Design review of a nanobody against a bacterial endonuclease

The target was an endonuclease, possibly a single domain of one, from bacterial candidate phyla. Its site spanned a strand, neighboring helices and loops, and the C-terminal tail.

Target sequence: MYYVYILRSGSNNKYYIGYTSDLNQRIKSHNSGRNKSTKVGIPWKVVHNEQFEDKKSAWLREKQIKDYKGGEAFKKLINGGVA

Starting nanobody: QVQLQESGGGLVQAGGSLRLSCAASGSVDRIVIMGWYRQAPGKQRELVAAIFSFESTIYANSVKGRFTISRDNAANTVYLQMNSLKPEDTAVYYCNVQKRLPGGYSDAYWGQGTQVTVSS

Predicted structure:
């Protein structure tokens, strides 16, 4: 099982988009201070996730969400709407 | 809890068409993904197509140009139009629906599966 996720920083309100095979472990890792790209934004909170059985589909979806570039589709995902 | 009712499978000759339907009922608020997976005997289940908000879609490379996913949001129903069917499309097709939970997490729901058989 693979997860595409969006995190929001509680400290700087920035967003992080990623995918993983273990969502809970990945969120703990981001909040541990061991990931240089997300360290300054601790604490991180999940605001959206999606599940896929295969890695390729998760990777394609992550790329698609990143390609929204913070536009209307992205805003609707993070605000609990259907994007 | 979401209940899924699939329909539209069956036996068809190569080159033919089928249309799959999956209607979601129960607690259907905040559905964020509807889609189709398939599993052939002895193979891993694979994503065929998924539809997201604003008609964003993903297709497996093997079905692009032949299959079209669509949804009716008022009916909470997803469709898969399958054209130019090939024997390699033979599989059990499963509806998958994902509902958003509080805190940005999600639950996934699966249909019982419907058999599609394409004869040469």
């Amino acid at each position: 099982m693979y997860y595409v996720y969006i995190l929001r920083s509680g400290s700087n309100n920035k967003y992080y988009i990623g995918y993983t095979s273990d969502l809970n472990q990945r969120i703990k890792s981001h909040n541990s201070g061991r990931n240089k790209s997300t360290k300054v934004g601790i604490p991180w909170k999940v605001v959206h996730n999606e599940q896929f059985e295969d890695k390729k589909s998760a990777w394609l979806r992550e790329k698609q969400i990143k390609d929204y570039k913070g536009g209307e589709a992205f805003k609707k995902l993070i605000n609990g709407g259907v994007a | 809890q979401v209940q899924l009712q699939e329909s539209g499978g069956g036996l068809v000759q190569a080159g033919g068409s089928l249309r799959l339907s999956c209607a979601a009922s129960g607690s259907v608020d905040r559905i964020v993904i509807m889609g189709w997976y398939r599993q052939a005997p002895g193979k891993q289940r694979e994503l065929v197509a998924a539809i997201f908000s604003f008609e964003s879609t993903i297709y497996a490379n093997s079905v692009k140009g032949r299959f079209t996913i669509s949804r009716d949001n008022a009916a909470n129903t997803v469709y898969l139009q399958m054209n130019s069917l090939k024997p390699e499309d033979t599989a059990v097709y499963y509806c998958n629906v994902q509902k958003r939970l509080p805190g940005g997490y999600s639950d996934a729901y699966w249909g019982q599966g419907t058999q599609v058989t394409v004869s040469s």

All structures and effects on binding were computed, not measured, and each verdict reflected a prediction of the interface. Numbering ran sequentially along each chain, without an antibody scheme.

Initially, the binder's CDR3 lay along target strand residues V46 to Q51, CDR2 faced the helices, and the framework met target E53. Each candidate made replacements in the incumbent, the best binder so far.

1. In the R100->Y variant, the binder's predicted hold on the target was far weaker. This CDR3 arginine had hydrogen-bonded to the backbone of target V47 and L77, whereas the tyrosine candidate could not be placed reliably. Tyrosine probably could not match arginine's spread of hydrogen-bond donors.

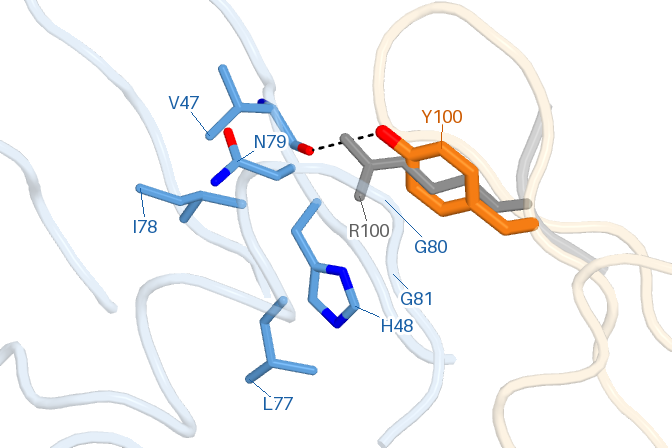
R100->Y is shown with the old side chain gray, the new one orange, and target residues including V47, L77 and G80 blue. These views use one predicted model apiece and draw its polar contacts as dashes; only those that persist from model to model count as bonds in the text.

2. Where S56->Y, I58->V and Q98->I were made, modelled affinity fell sharply. In CDR2, S56 had hydrogen-bonded to target Y68 and I58 had rested on target L60 and R61, while CDR3's Q98 had bonded to the target Q51 backbone. No dependable pose emerged, and blame could not be divided.

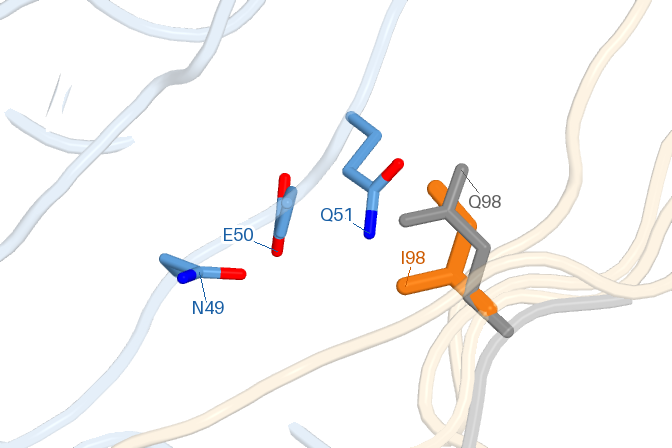
Q98->I is overlaid on the earlier pose beside target N49, E50 and Q51.

3. After S56->L, computed affinity was far lower, and the pose was uncertain. Leucine lacked the hydroxyl that had bonded to target Y68, suggesting that this position suited a small polar residue.

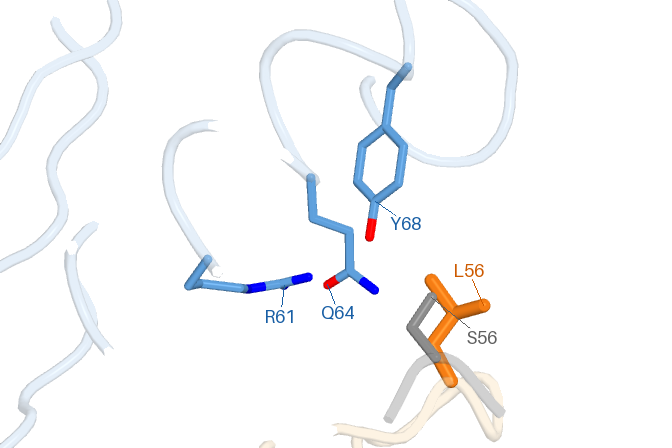
S56->L appears beside target R61, Q64 and Y68.

4. With R30->H, F54->L and A108->R installed, the candidate was predicted to be a superior binder and became the incumbent. In CDR3, R108 reached beyond alanine's slight contact with target Q51 to meet M1 and form a salt bridge with E53. CDR1's H30 grazed the target's tail, and CDR2's L54 kept target A73 but lost K76. The charge pair plausibly helped, though it was not tested alone.

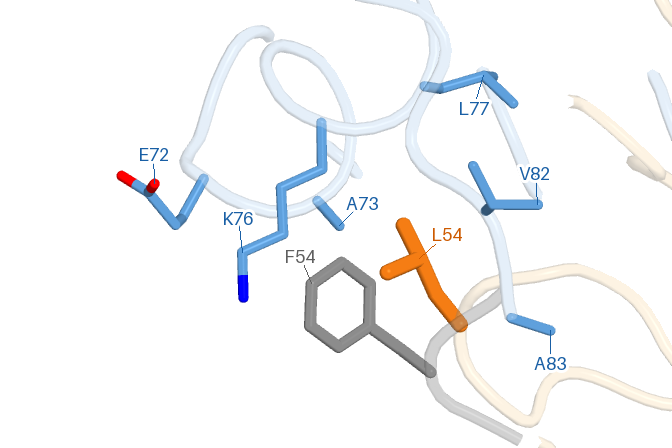
F54->L appears with target A73, K76 and L77.

5. For the R100->K, Y105->H and R108->I variant, binding was expected to be weaker than the incumbent's. Lysine kept backbone bonds to target V47 and L77 but not I78. Histidine gave up the CDR3 tyrosine's packing against target L23 and V46, and isoleucine lost the bridge to target E53. Any of these could have mattered.

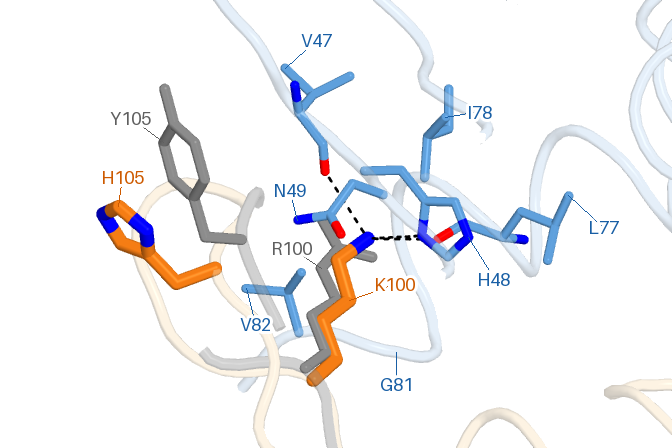
R100->K and Y105->H appear with target V47, H48, N49 and L77.

6. There was reason to expect that Q98->T made binding much weaker. Glutamine had lain against target Q51 and bonded to its backbone. Threonine, which gave no reliable pose, was probably too short or awkwardly branched to substitute.

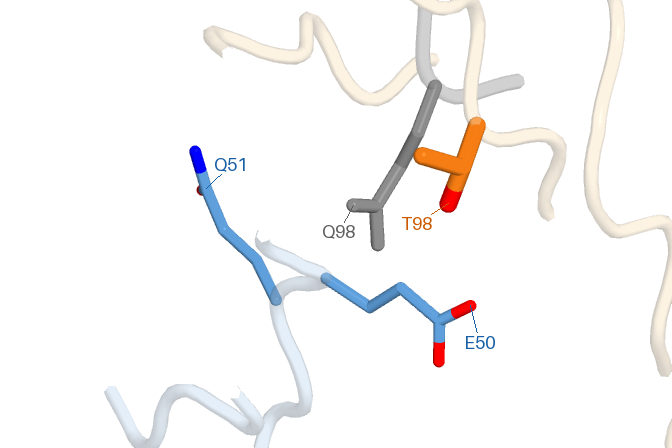
Q98->T is drawn beside target E50 and Q51.

7. In the I33->E, Q98->L, R100->D and Y105->W variant, the modelled hold was far weaker, with no settled pose. CDR1's I33 had rested on target E50, so glutamate risked repulsion. The side chains at binder 98 and 100 also lost their ability to donate hydrogen bonds to the target backbone.

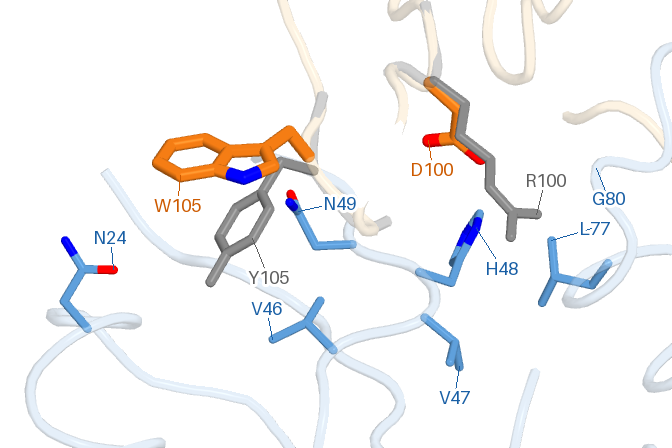
Y105->W and R100->D are overlaid on the earlier pose near target V46, V47 and L77.

8. Where F52->D, L54->F, Q98->N and R108->A were made, predicted affinity was roughly preserved, and the incumbent stayed. In CDR2, D52 exchanged aromatic packing against target E50 and F52 for a salt bridge with target R61. Binder N98 kept the bond to target Q51, and F54 reached the target's tail. Such gains may have offset losing R108's bridge to target E53.

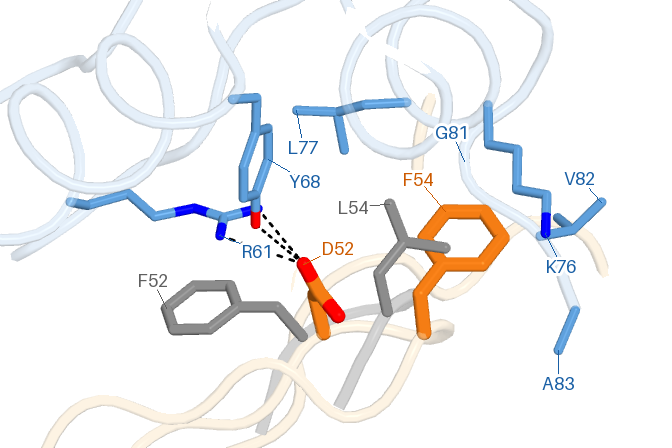
F52->D and L54->F appear with target R61, K76 and V82.

9. After R100->S, expected affinity was much lower, and the binder's placement was doubtful. Serine presumably could not span the gap between target V47 and L77 as arginine had.

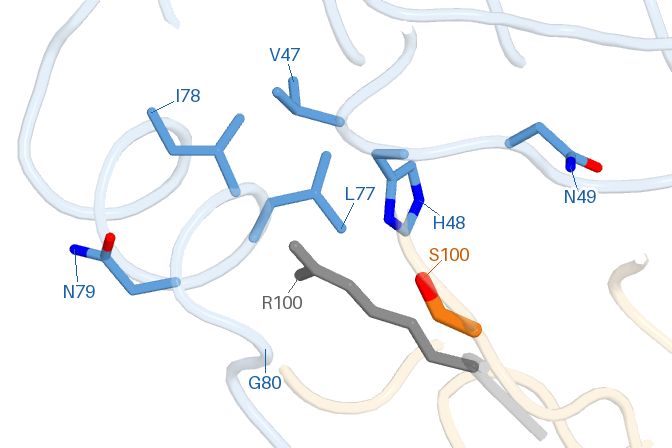
R100->S is overlaid on the earlier pose near target V47, L77 and I78.

10. With G104->N, Y105->F and R108->Q installed, the candidate was modelled as an inferior binder. CDR3's G104 had paired backbone to backbone with target N49; asparagine still bonded to N49, but without that pairing. F105 lost contact with target L23 and V46, and Q108 traded the bridge to target E53 for a hydrogen bond to Q51.

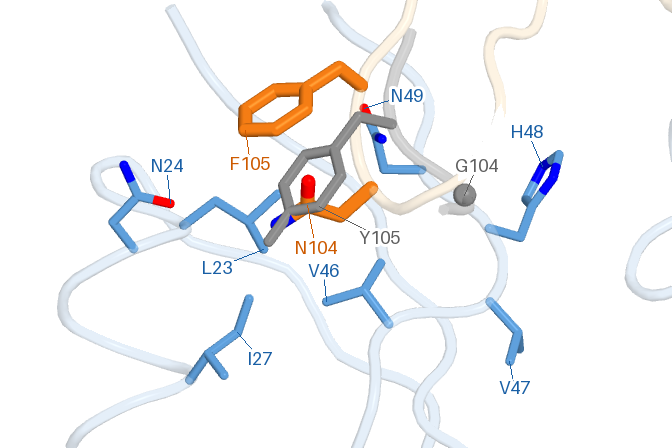
G104->N and Y105->F appear with target L23, V46 and N49.

11. For the G104->S variant, binding was expected to be weaker than the incumbent's. Serine touched target V46, but the backbone pairing with target N49 disappeared, and binder Y105 left target L23. Glycine's flexibility probably let the loop align with the strand.

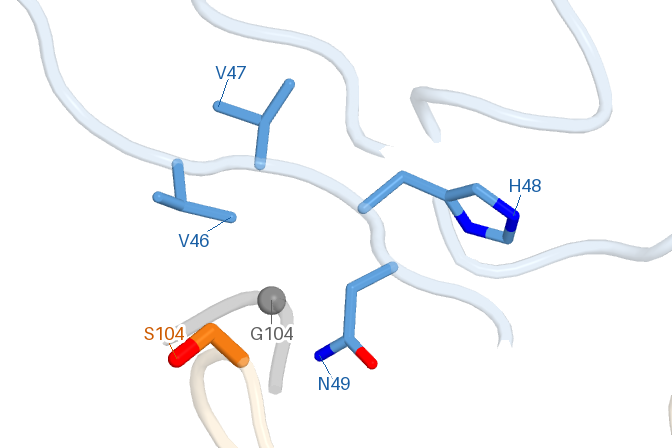
G104->S is drawn beside target V46 through N49.

12. There was reason to expect that L54->E, S56->Y and G104->P made binding far weaker. The original residues had contacted target A73, Y68 and N49, respectively, and no trustworthy pose remained. Proline's rigidity and missing amide hydrogen were plausible causes, as was bulk at binder 56.

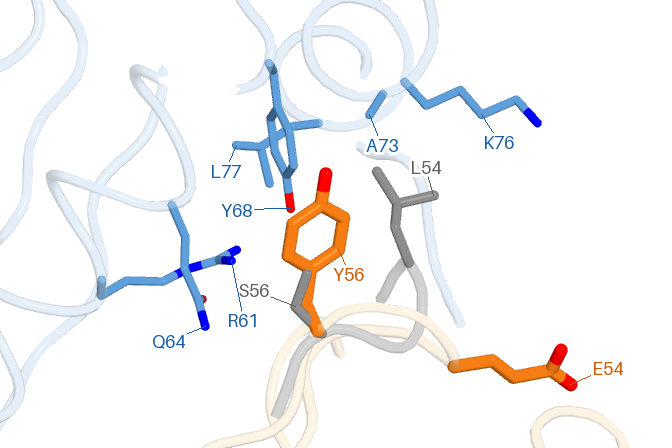
S56->Y and L54->E are overlaid on the earlier pose near target Y68, A73 and K76.

13. In the I58->Y, G103->Y, Y105->L and R108->K variant, the computed hold was much weaker. Binder I58 had sat against target L60 and R61, and CDR3's G103 had skimmed target V46. Tyrosines might have crowded either spot, but the uncertain pose left the cause open.

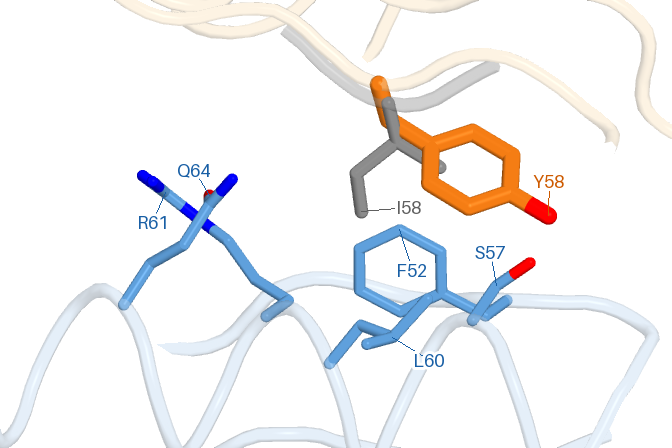
I58->Y is overlaid on the earlier pose beside target L60, R61 and Q64.

14. After P102->E, predicted affinity was higher, and this candidate became the incumbent. Neither residue at this CDR3 position made lasting contact with the target, so contacts did not explain the gain.

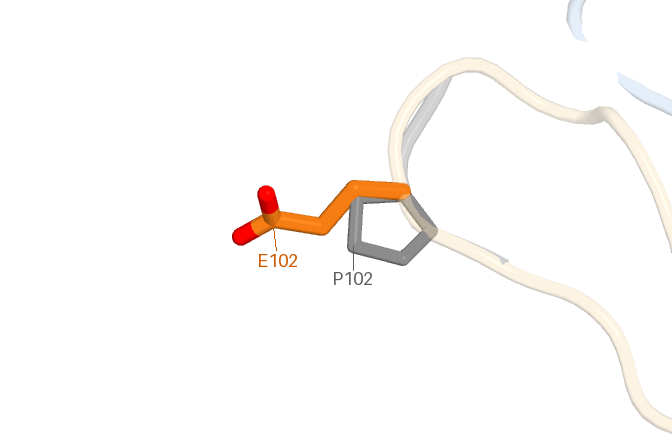
P102->E is shown with no target residue near enough to draw.

15. With I31->M, F52->S and D107->N installed, the candidate was predicted to be a far inferior binder, and its pose changed. Binder F52 had lain against target E50, F52 and R61, whereas serine met target L60 and Q64. Binder positions 31 (CDR1) and 107 (CDR3) made little or no contact, leaving the lost ring a likely but unproven cause.

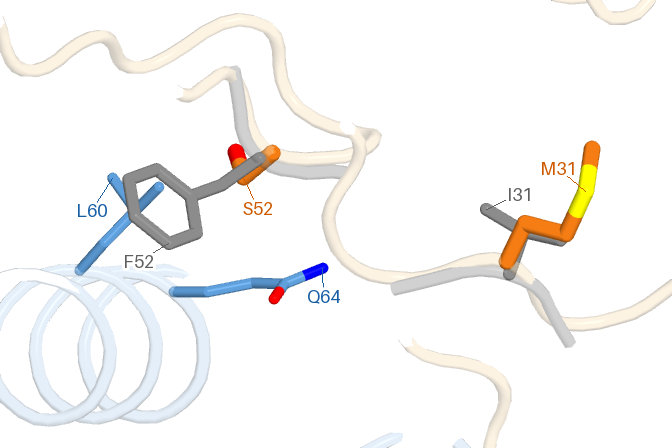
F52->S and I31->M appear with target L60 and Q64, the old binder overlaid on the new pose.

16. Where S53->D, G104->E and Y105->R were made, modelled affinity dropped steeply. CDR2's S53 had rested on target G81, while aspartate only brushed A83. E104 lost the backbone pairing with target N49, and R105 left target L23 and V46. The result again fitted a preference for glycine at binder 104.

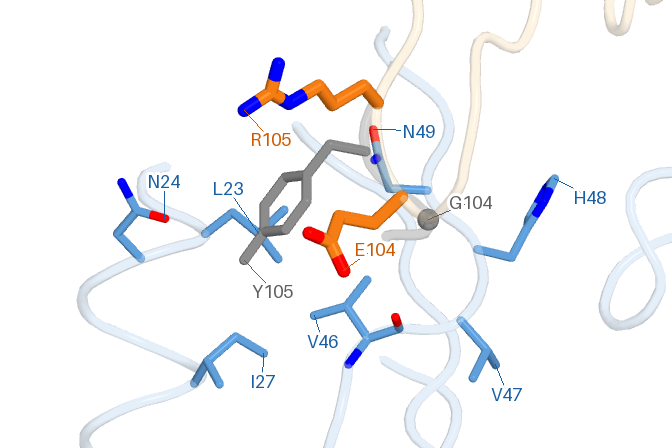
G104->E and Y105->R appear with target L23, V46 and N49.

17. For the V32->N, L54->S, Y105->E and D107->K variant, binding was expected to be stronger, making it the incumbent. CDR1's N32 exchanged valine's contact with target H48 for hydrogen bonds to target E50 and the A83 backbone. S54 left target A73 and K76, bonding to Y68 and touching A83. E105 lost the tyrosine's packing, and position 107 stayed peripheral. The new polar contacts may have outweighed that loss, though no replacement was isolated.

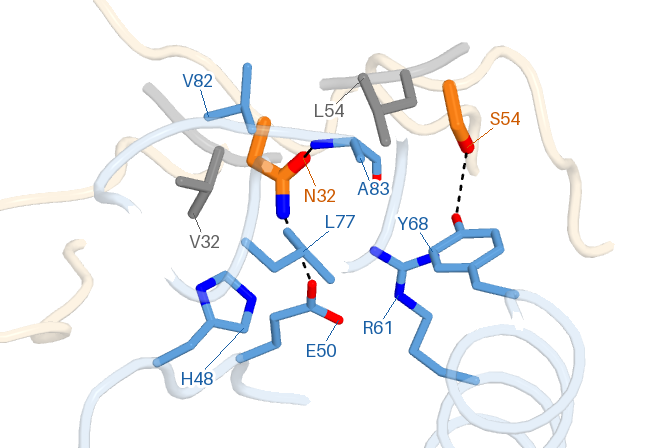
L54->S and V32->N appear with target E50, Y68 and A83.

18. There was reason to expect that R108->K made binding far weaker. Lysine kept the salt bridge with target E53, yet binder N32 lost its contacts with target E50, V82 and A83. Arginine's shape may have helped seat the binder in a way that charge alone could not.

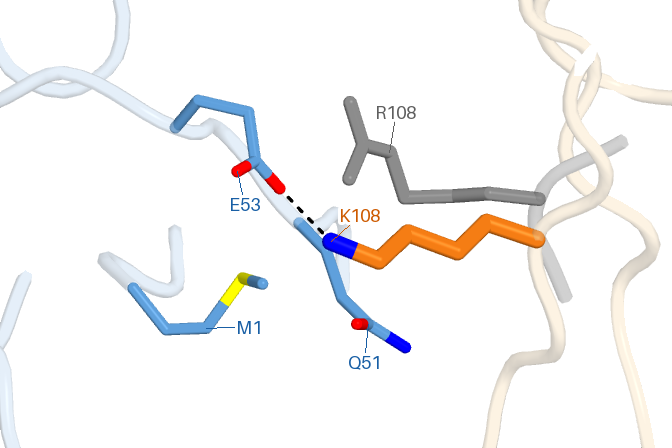
R108->K is drawn beside target M1, Q51 and E53.

Candidate 17 was the best overall, with a confidently modelled interface and far stronger predicted binding than the start. It carried R30->H, V32->N, F54->S, P102->E, Y105->E, D107->K and A108->R.

Final sequence: QVQLQESGGGLVQAGGSLRLSCAASGSVDHINIMGWYRQAPGKQRELVAAIFSSESTIYANSVKGRFTISRDNAANTVYLQMNSLKPEDTAVYYCNVQKRLEGGESKRYWGQGTQVTVSS

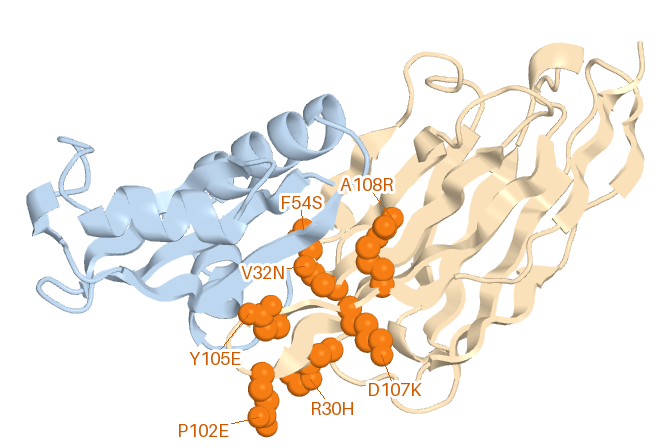
The final complex shows the target in pale blue, the binder in pale orange, and side chains changed from the start as orange spheres.

The predictions favored a CDR3 that engaged the target's backbone: arginine at 100 spanning target V47 and L77, glycine at 104 pairing with target N49, and an amide side chain at 98 bonding to target Q51. Near target E53, alongside framework Y37, R45 and W110, they preferred arginine to lysine at binder 108. Glutamate was favored over proline at 102 for reasons unknown.

On less direct evidence, they favored hydrophobic F52 and I58 in CDR2 against the helix bearing target R61, although aspartate at 52 was tolerated in one combination. Small polar residues at binder 32 and 54 appeared to suit target E50, Y68 and the tail, and with them present, tyrosine at 105 was dispensable. The predictions argued against replacing binder R100 or G104, removing the amide at 98, putting bulky residues at 56, or treating lysine as interchangeable with arginine.